# Nanobody edits against excinuclease ABC subunit C

The target is excinuclease ABC subunit C from Algoriphagus, possibly a single domain of it.

Target sequence: MPCYFYILYSTKLDKFYVGHTCEDLGERVRKHLTNHQGFTSKAKDWELVYFEEYNDKKEAFSRERQVKSWKSKKRIKELIESKS

Starting nanobody, numbered sequentially along the chain: QVQLVESGGGLVQAGGSLRLACIASGRTSDLLIVAWFRQAPGKEREFVAAINWVTGTTYYGESVKGRFTISRDNAKNTVYLQMNRLKPEDTAVYFCAARLAWLSSLDRPENYNFWGQGTQVTVSS

Modelled complex:
């Protein structure tokens, strides 16, 4: 079962959201856009801008923790731009 | 690597319709954005439409909004461009393009990593 590390971006807020999931990624993003609670409920323009696939949840969660630990919008932008 | 192959181009009279397909192969599980660009003789490549491969969200250039529809079929690794109410000014080579992440503009060709070879669309009066 594939798991994902992912990044959402809101142009309105100029903010990133970092998460992981082992459910279908499209469905997970849809839930963010319809959710009444949590960080992503503050805007309706969140877009999926980056993801990585992992074999299990531990790997995806570890990646999420690593990226959150940067506390740096600049480093997140650099990560997204380096994928090619 | 990702390979993109376009099909469905041809000659059609003004007011008619065509459906283009872009078939992706290779490492397609990493795709995030698939887009169509077009290039008329003597002009720069112009953004037509894009779709987020994962979420299905669509984006359109102003000149085609309301006439063209982009869609996906992930089971067939294919993106479609349905072109309705075609005009002579839609005549161009249409290119499929793709990228693995996005933070910069969707409408600039230089922001896309993978390109097809193009398919000719000709709209006659």
């Amino acid at each position: 079962m594939p798991c994902y590390f992912y990044i959402l971006y809101s142009t309105k807020l100029d903010k990133f959201y970092v998460g992981h999931t082992c459910e279908d990624l499209g469905e997970r993003v849809r839930k963010h856009l319809t959710n009444h609670q949590g960080f992503t409920s503050k805007a309706k323009d969140w877009e999926l801008v980056y993801f990585e696939e992992y074999n299990d949840k531990k790997e995806a969660f570890s990646r999420e923790r690593q990226v959150k630990s940067w506390k740096s919008k600049k480093r997140i932008k650099e990560l997204i731009e380096s994928k090619s | 690597q990702v390979q993109l192959v376009e099909s469905g181009g041809g000659l059609v009279q003004a007011g008619g319709s065509l459906r283009l397909a872009c078939i992706a192969s290779g490492r397609t599980s990493d795709l995030l954005i698939v887009a169509w660009f077009r290039q008329a003789p003597g002009k720069e490549r112009e953004f037509v439409a894009a779709i987020n491969w994962v979420t299905g969200t669509t984006y359109y250039g102003e000149s085609v909004k309301g006439r063209f529809t982009i869609s996906r079929d992930n089971a067939k690794n294919t993106v479609y461009l349905q072109m309705n109410r075609l005009k002579p000014e839609d005549t161009a080579v249409y290119f499929c393009a793709a990228r693995l992440a996005w933070l910069s503009s969707l409408d600039r060709p230089e922001n896309y990593n993978f390109w097809g070879q193009g398919t000719q669309v000709t709209v006659s009066s």

All structures and outcomes here are computer predictions, with none measured in an experiment.

## Contacts across the three CDR loops

The first trial, L103R in the nanobody's CDR3, comes out far behind in the prediction. Leucine lies against the target's F16 and K77, whereas arginine leaves both for E81. Pairing opposite charges sounds attractive, but it apparently cannot replace a nonpolar contact with an aromatic ring and a lysine's carbon chain. The starting sequence remains the working design.

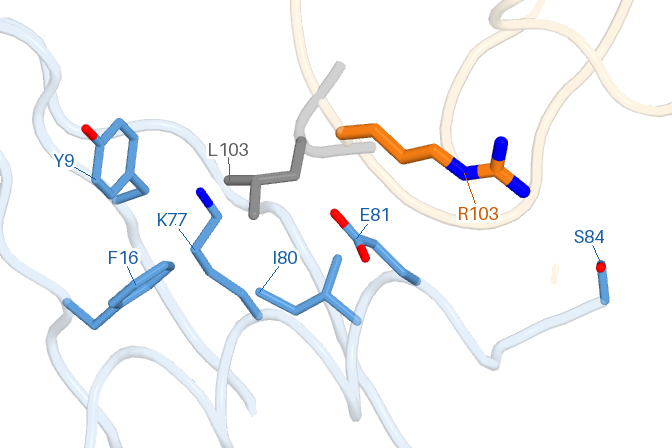
L103R near the target's F16, K77 and E81, with the old side chain gray, the new one orange and target residues blue. Throughout, dashed lines are the polar contacts of just the one model drawn; only those that persist from model to model count as bonds in the text.

D30P, in CDR1, is predicted to impair binding and is dropped. Aspartate only grazes the target's F51 and K83. Proline settles against F51, but elsewhere the binder's Y59 stops resting against target E47. Proline restricts the backbone, so its local gain may come at the cost of the wider fit.

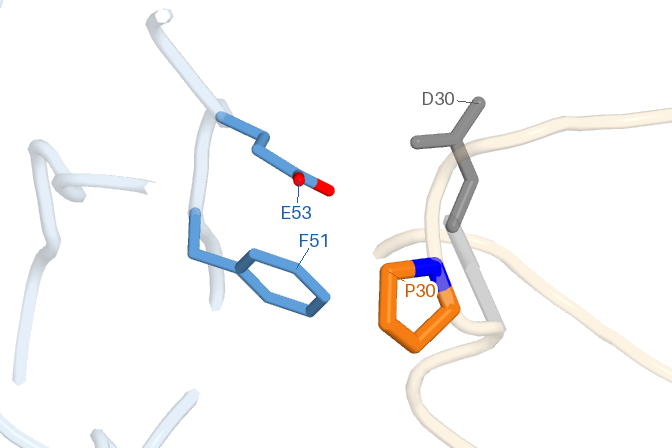
D30P beside the target's F51 and E53.

With W102F in CDR3, predicted affinity is essentially unchanged, so tryptophan stays. Both residues contact E47 and V49 on a target strand and form a backbone-to-backbone hydrogen bond with V49. That bond needs no particular side chain, and the smaller ring seems sufficient for the packing.

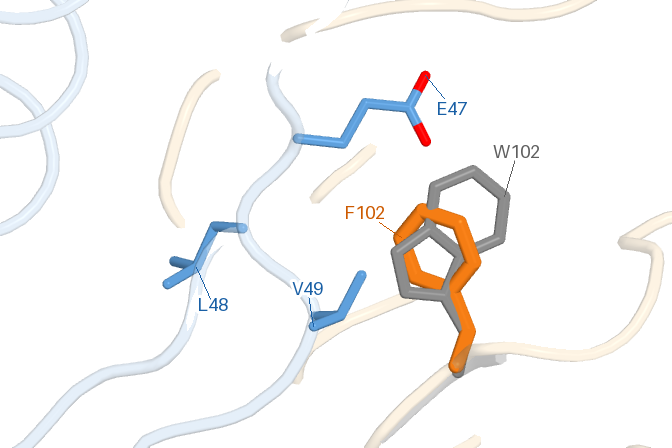
W102F alongside the target's E47, L48 and V49.

V54I, in CDR2, ranks level with the working design and is not kept. Valine and isoleucine meet the same hydrophobic patch of target L25, L48 and F51. The extra carbon fits but finds no new partner.

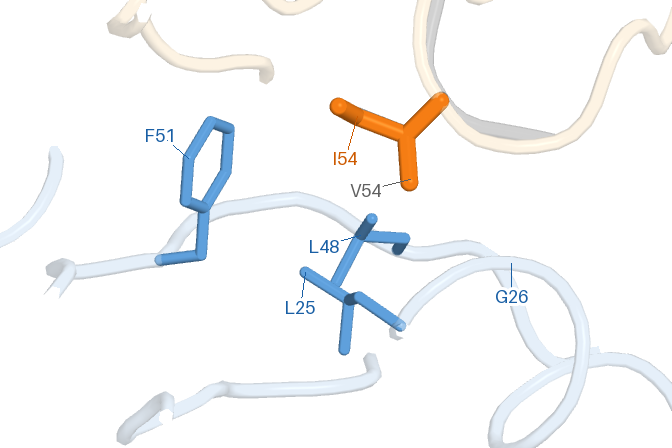
V54I with the target's L25, G26, L48 and F51.

Predicted affinity decreases sharply with A101I in CDR3, and alanine is retained. Either residue touches the target's I80 and K83, so the local contacts do not explain the drop. The binder's Y59 again loses its packing with E47, which suggests that the bulkier side chain may shift how the nanobody sits.

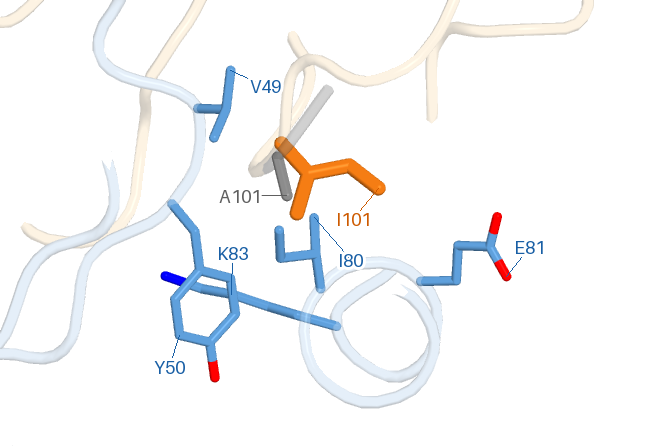
A101I among the target's V49, Y50, I80 and K83.

L103K ranks much lower than the working design and is discarded. Leucine's contacts with target F16 and K77 give way to a faint touch on E81, and the binder's Y59 no longer lies against E47. Like arginine, lysine probably puts a charge where a nonpolar group fits better.

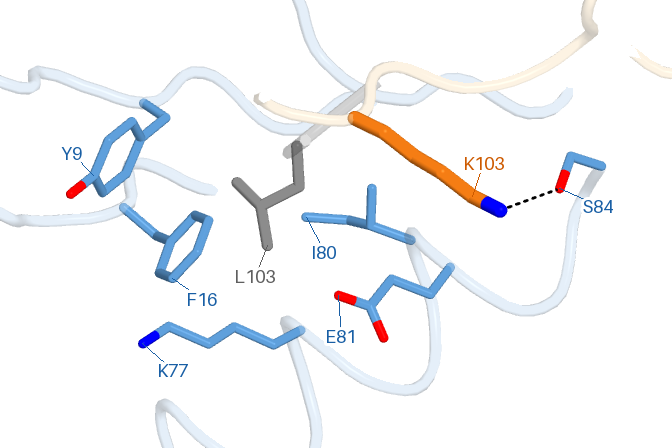
L103K near the target's F16, K77 and E81.

## Around the target strand from E47 to F51

T57H, in CDR2, comes out ahead in the prediction. Threonine has no consistent contact with the target, while histidine hydrogen-bonds to E47, already a partner of the binder's Y59. The longer side chain can donate a hydrogen bond to a carboxylate, and this added reach probably accounts for the gain. H57 joins the working design.

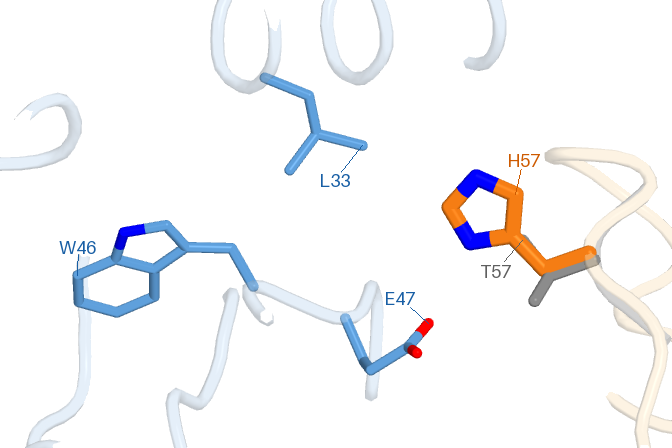
T57H with the target's L33, W46 and E47.

L32P, in CDR1, is predicted to impair binding severely and is set aside. Leucine covers the target's L48, V49 and F51, a largely hydrophobic stretch. With proline, the nanobody cannot be placed reliably, so there are no new contacts to interpret. Shorter reach and a constrained backbone are both plausible causes.

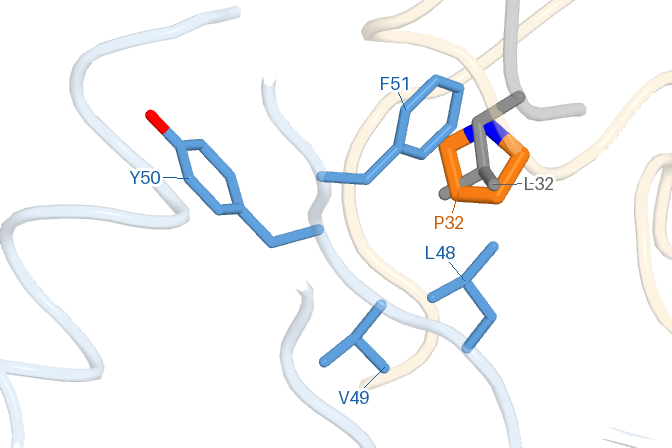
L32P and the target strand from L48 to F51.

L32K also falls far behind in the prediction, leaving leucine in place. Again no trustworthy complex emerges. Lysine is long enough to reach the target's L48, V49 and F51, but burying its charge there would probably be costly.

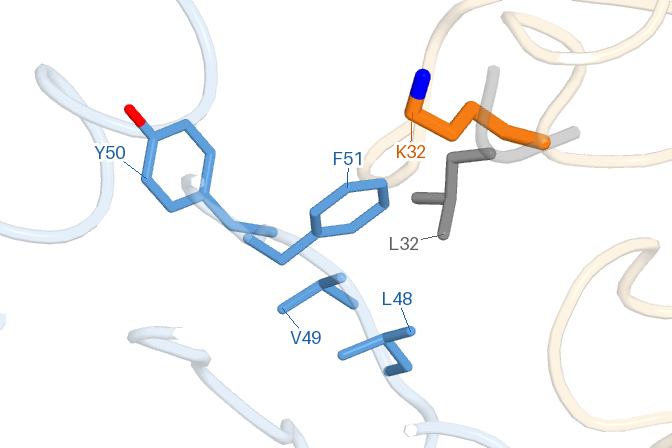
L32K and the target's L48, V49, Y50 and F51.

## CDR3 and the target's C-terminal end

L100P makes no appreciable difference to predicted affinity and is not adopted. In the working design, leucine rests against target K83, and proline does the same, while the binder's L103 picks up a contact with I80. The loop evidently accommodates proline here, without a net benefit.

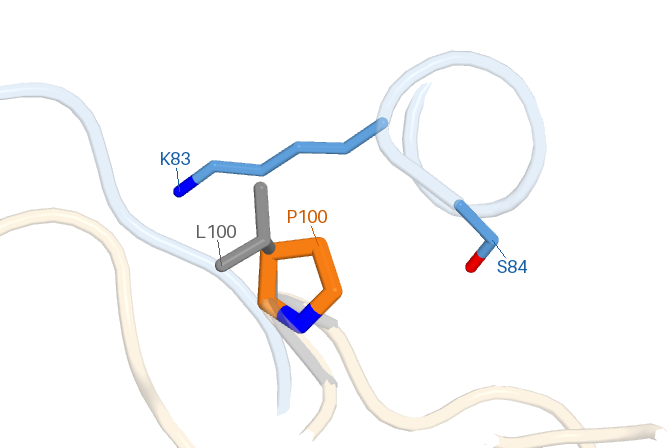
L100P beside the target's K83 and S84.

N113K, further along CDR3, ranks about the same as the working design, so asparagine stays. Its contact with target S84 is replaced by glancing ones with K83 and S84. That suggests a peripheral position that contributes little.

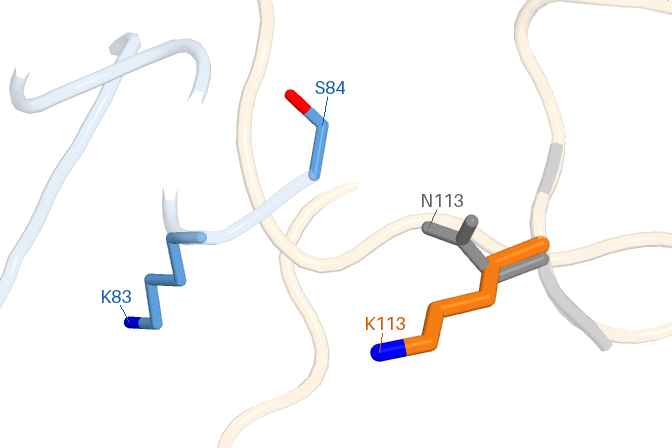
N113K near the target's K83 and S84.

Predicted affinity increases with L100F. Where leucine meets only target K83, phenylalanine spans K83 and S84. The binder's D30 also gains contact with K83, while its N113 loses S84. A broad ring may cover the end of the target chain better than leucine or proline, though the neighbouring changes could contribute. F100 is carried forward.

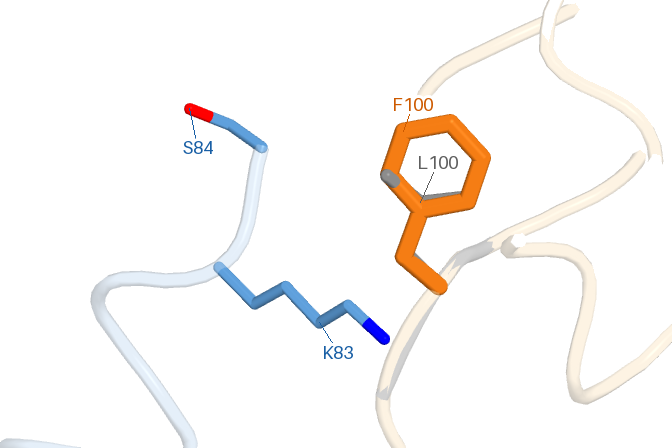
L100F with the target's K83 and S84.

L103M ranks lower than the working design and is left out. By now leucine lies against target K77 and E81, and methionine moves to Y9, F16 and I80. The binder's A101 gains contact with K83 as D30 loses it. Methionine preserves the nonpolar character, which may be why it costs less than the charged residues, but its flexible chain seems a poorer fit than branched leucine.

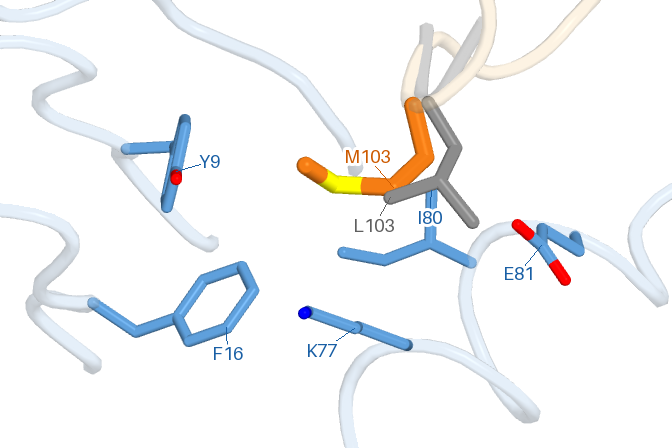
L103M among the target's Y9, F16, K77, I80 and E81.

## The hydrophobic patches and their polar edges

V54P is predicted to improve binding. Proline keeps valine's contacts with target L25, L48 and F51 and adds a backbone-to-backbone hydrogen bond with G26. Having no backbone NH, proline must accept this bond through its carbonyl. Since the larger isoleucine made no difference, the gain probably comes from backbone geometry. The working design takes on P54.

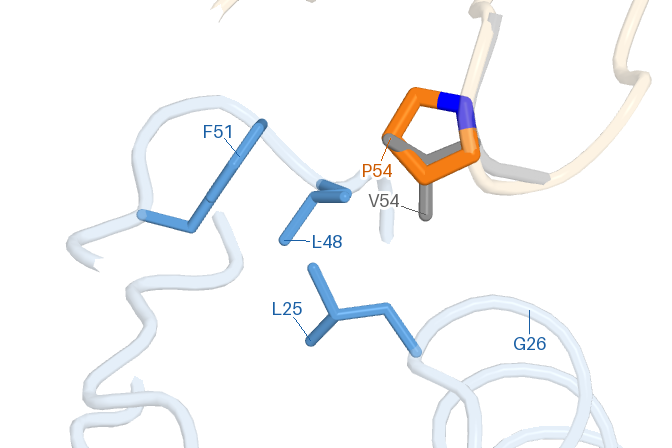
V54P with the target's L25, G26, L48 and F51.

L103Q comes out a long way behind in the prediction and is not retained. Leucine's contacts with target K77 and E81 dwindle to a brush with E81. Glutamine is neutral, so charge alone cannot explain the losses at this position. Leucine probably exploits the carbon-rich parts of those target side chains, which a polar tip suits poorly.

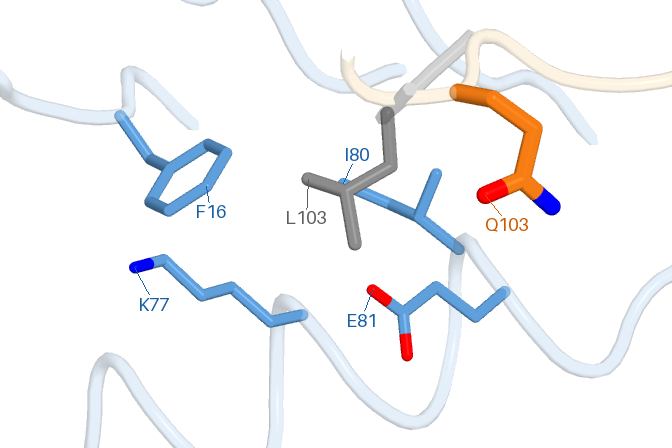
L103Q near the target's F16, K77, I80 and E81.

With L32F, predicted affinity decreases steeply, and leucine stays. In place of the contacts with target L48, V49 and F51, the prediction offers no dependable binding arrangement. Phenylalanine is hydrophobic too, so taken with proline and lysine, this suggests that the site is selective about size and shape as well as polarity.

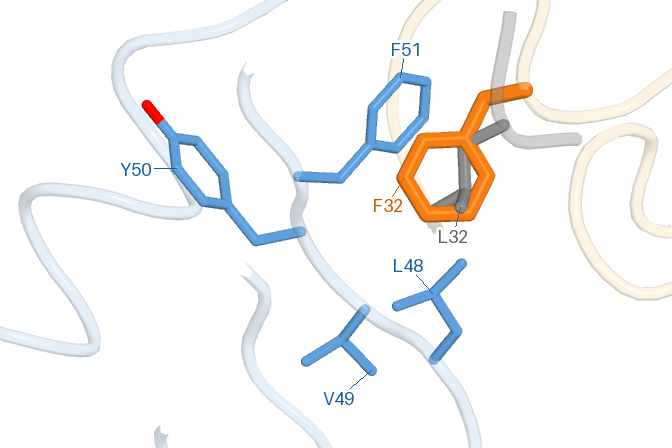
L32F and the target strand from L48 to F51.

Y59G, in CDR2, is predicted to impair binding greatly, so tyrosine is kept. Tyrosine both lies against target E47 and hydrogen-bonds to it, and glycine has no side chain to do either. CDR3 contacts shift too: the binder's A101 gains K83, and its L103 trades E81 for Y9 and F16. These apparently do not compensate, although the trial cannot separate the value of the ring from that of the hydroxyl.

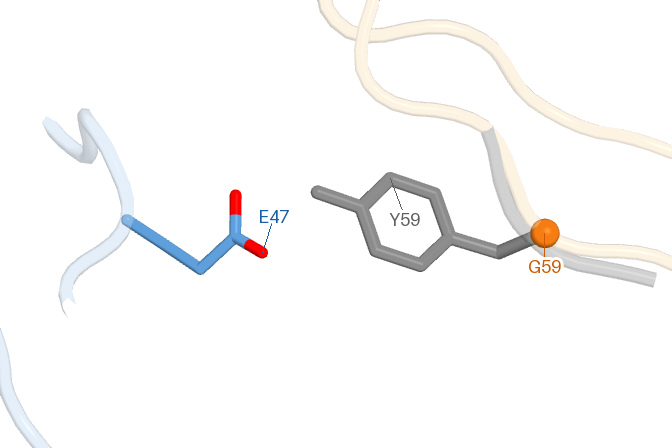
Y59G beside the target's E47.

## The whole interface

The best design overall combines T57H, L100F and V54P. It ranks far higher than the starting nanobody, and its interface is predicted with confidence.

Final sequence: QVQLVESGGGLVQAGGSLRLACIASGRTSDLLIVAWFRQAPGKEREFVAAINWPTGHTYYGESVKGRFTISRDNAKNTVYLQMNRLKPEDTAVYFCAARFAWLSSLDRPENYNFWGQGTQVTVSS

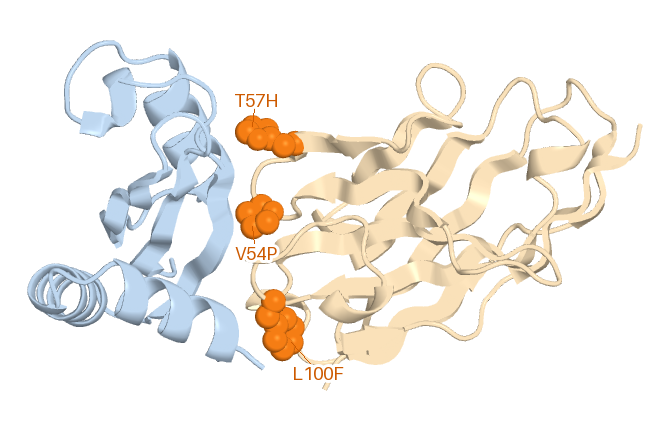
The final complex, with the target pale blue, the binder pale orange and the side chains that differ from the start as orange spheres.

The predictions favor a binder built around the target strand from E47 to F51. Binder position 32 needs leucine over L48, V49 and F51, while position 54 favors proline, which meets the adjoining hydrophobic patch and bonds to G26. Target E47 favors hydrogen-bond donors, supplied by Y59 and H57. Either tryptophan or phenylalanine serves at binder position 102, whose backbone pairs with V49. The binder's N52 bonds to the backbone of L48, and its T55 contacts V29 and L48, though neither was varied.

Toward the target's C-terminus, the predictions favor phenylalanine at binder position 100 over K83 and S84, a small alanine at 101 against I80, and leucine at 103 against K77 and E81. At the rim, the binder's D30 forms a salt bridge with K83, and its untested R27 bonds to the backbone of S84.

The changes they disfavor are polar or charged residues at binder position 103 and, less strongly, methionine there, along with added bulk at 101, proline at 30, removal of the Y59 side chain, and every replacement tried for L32.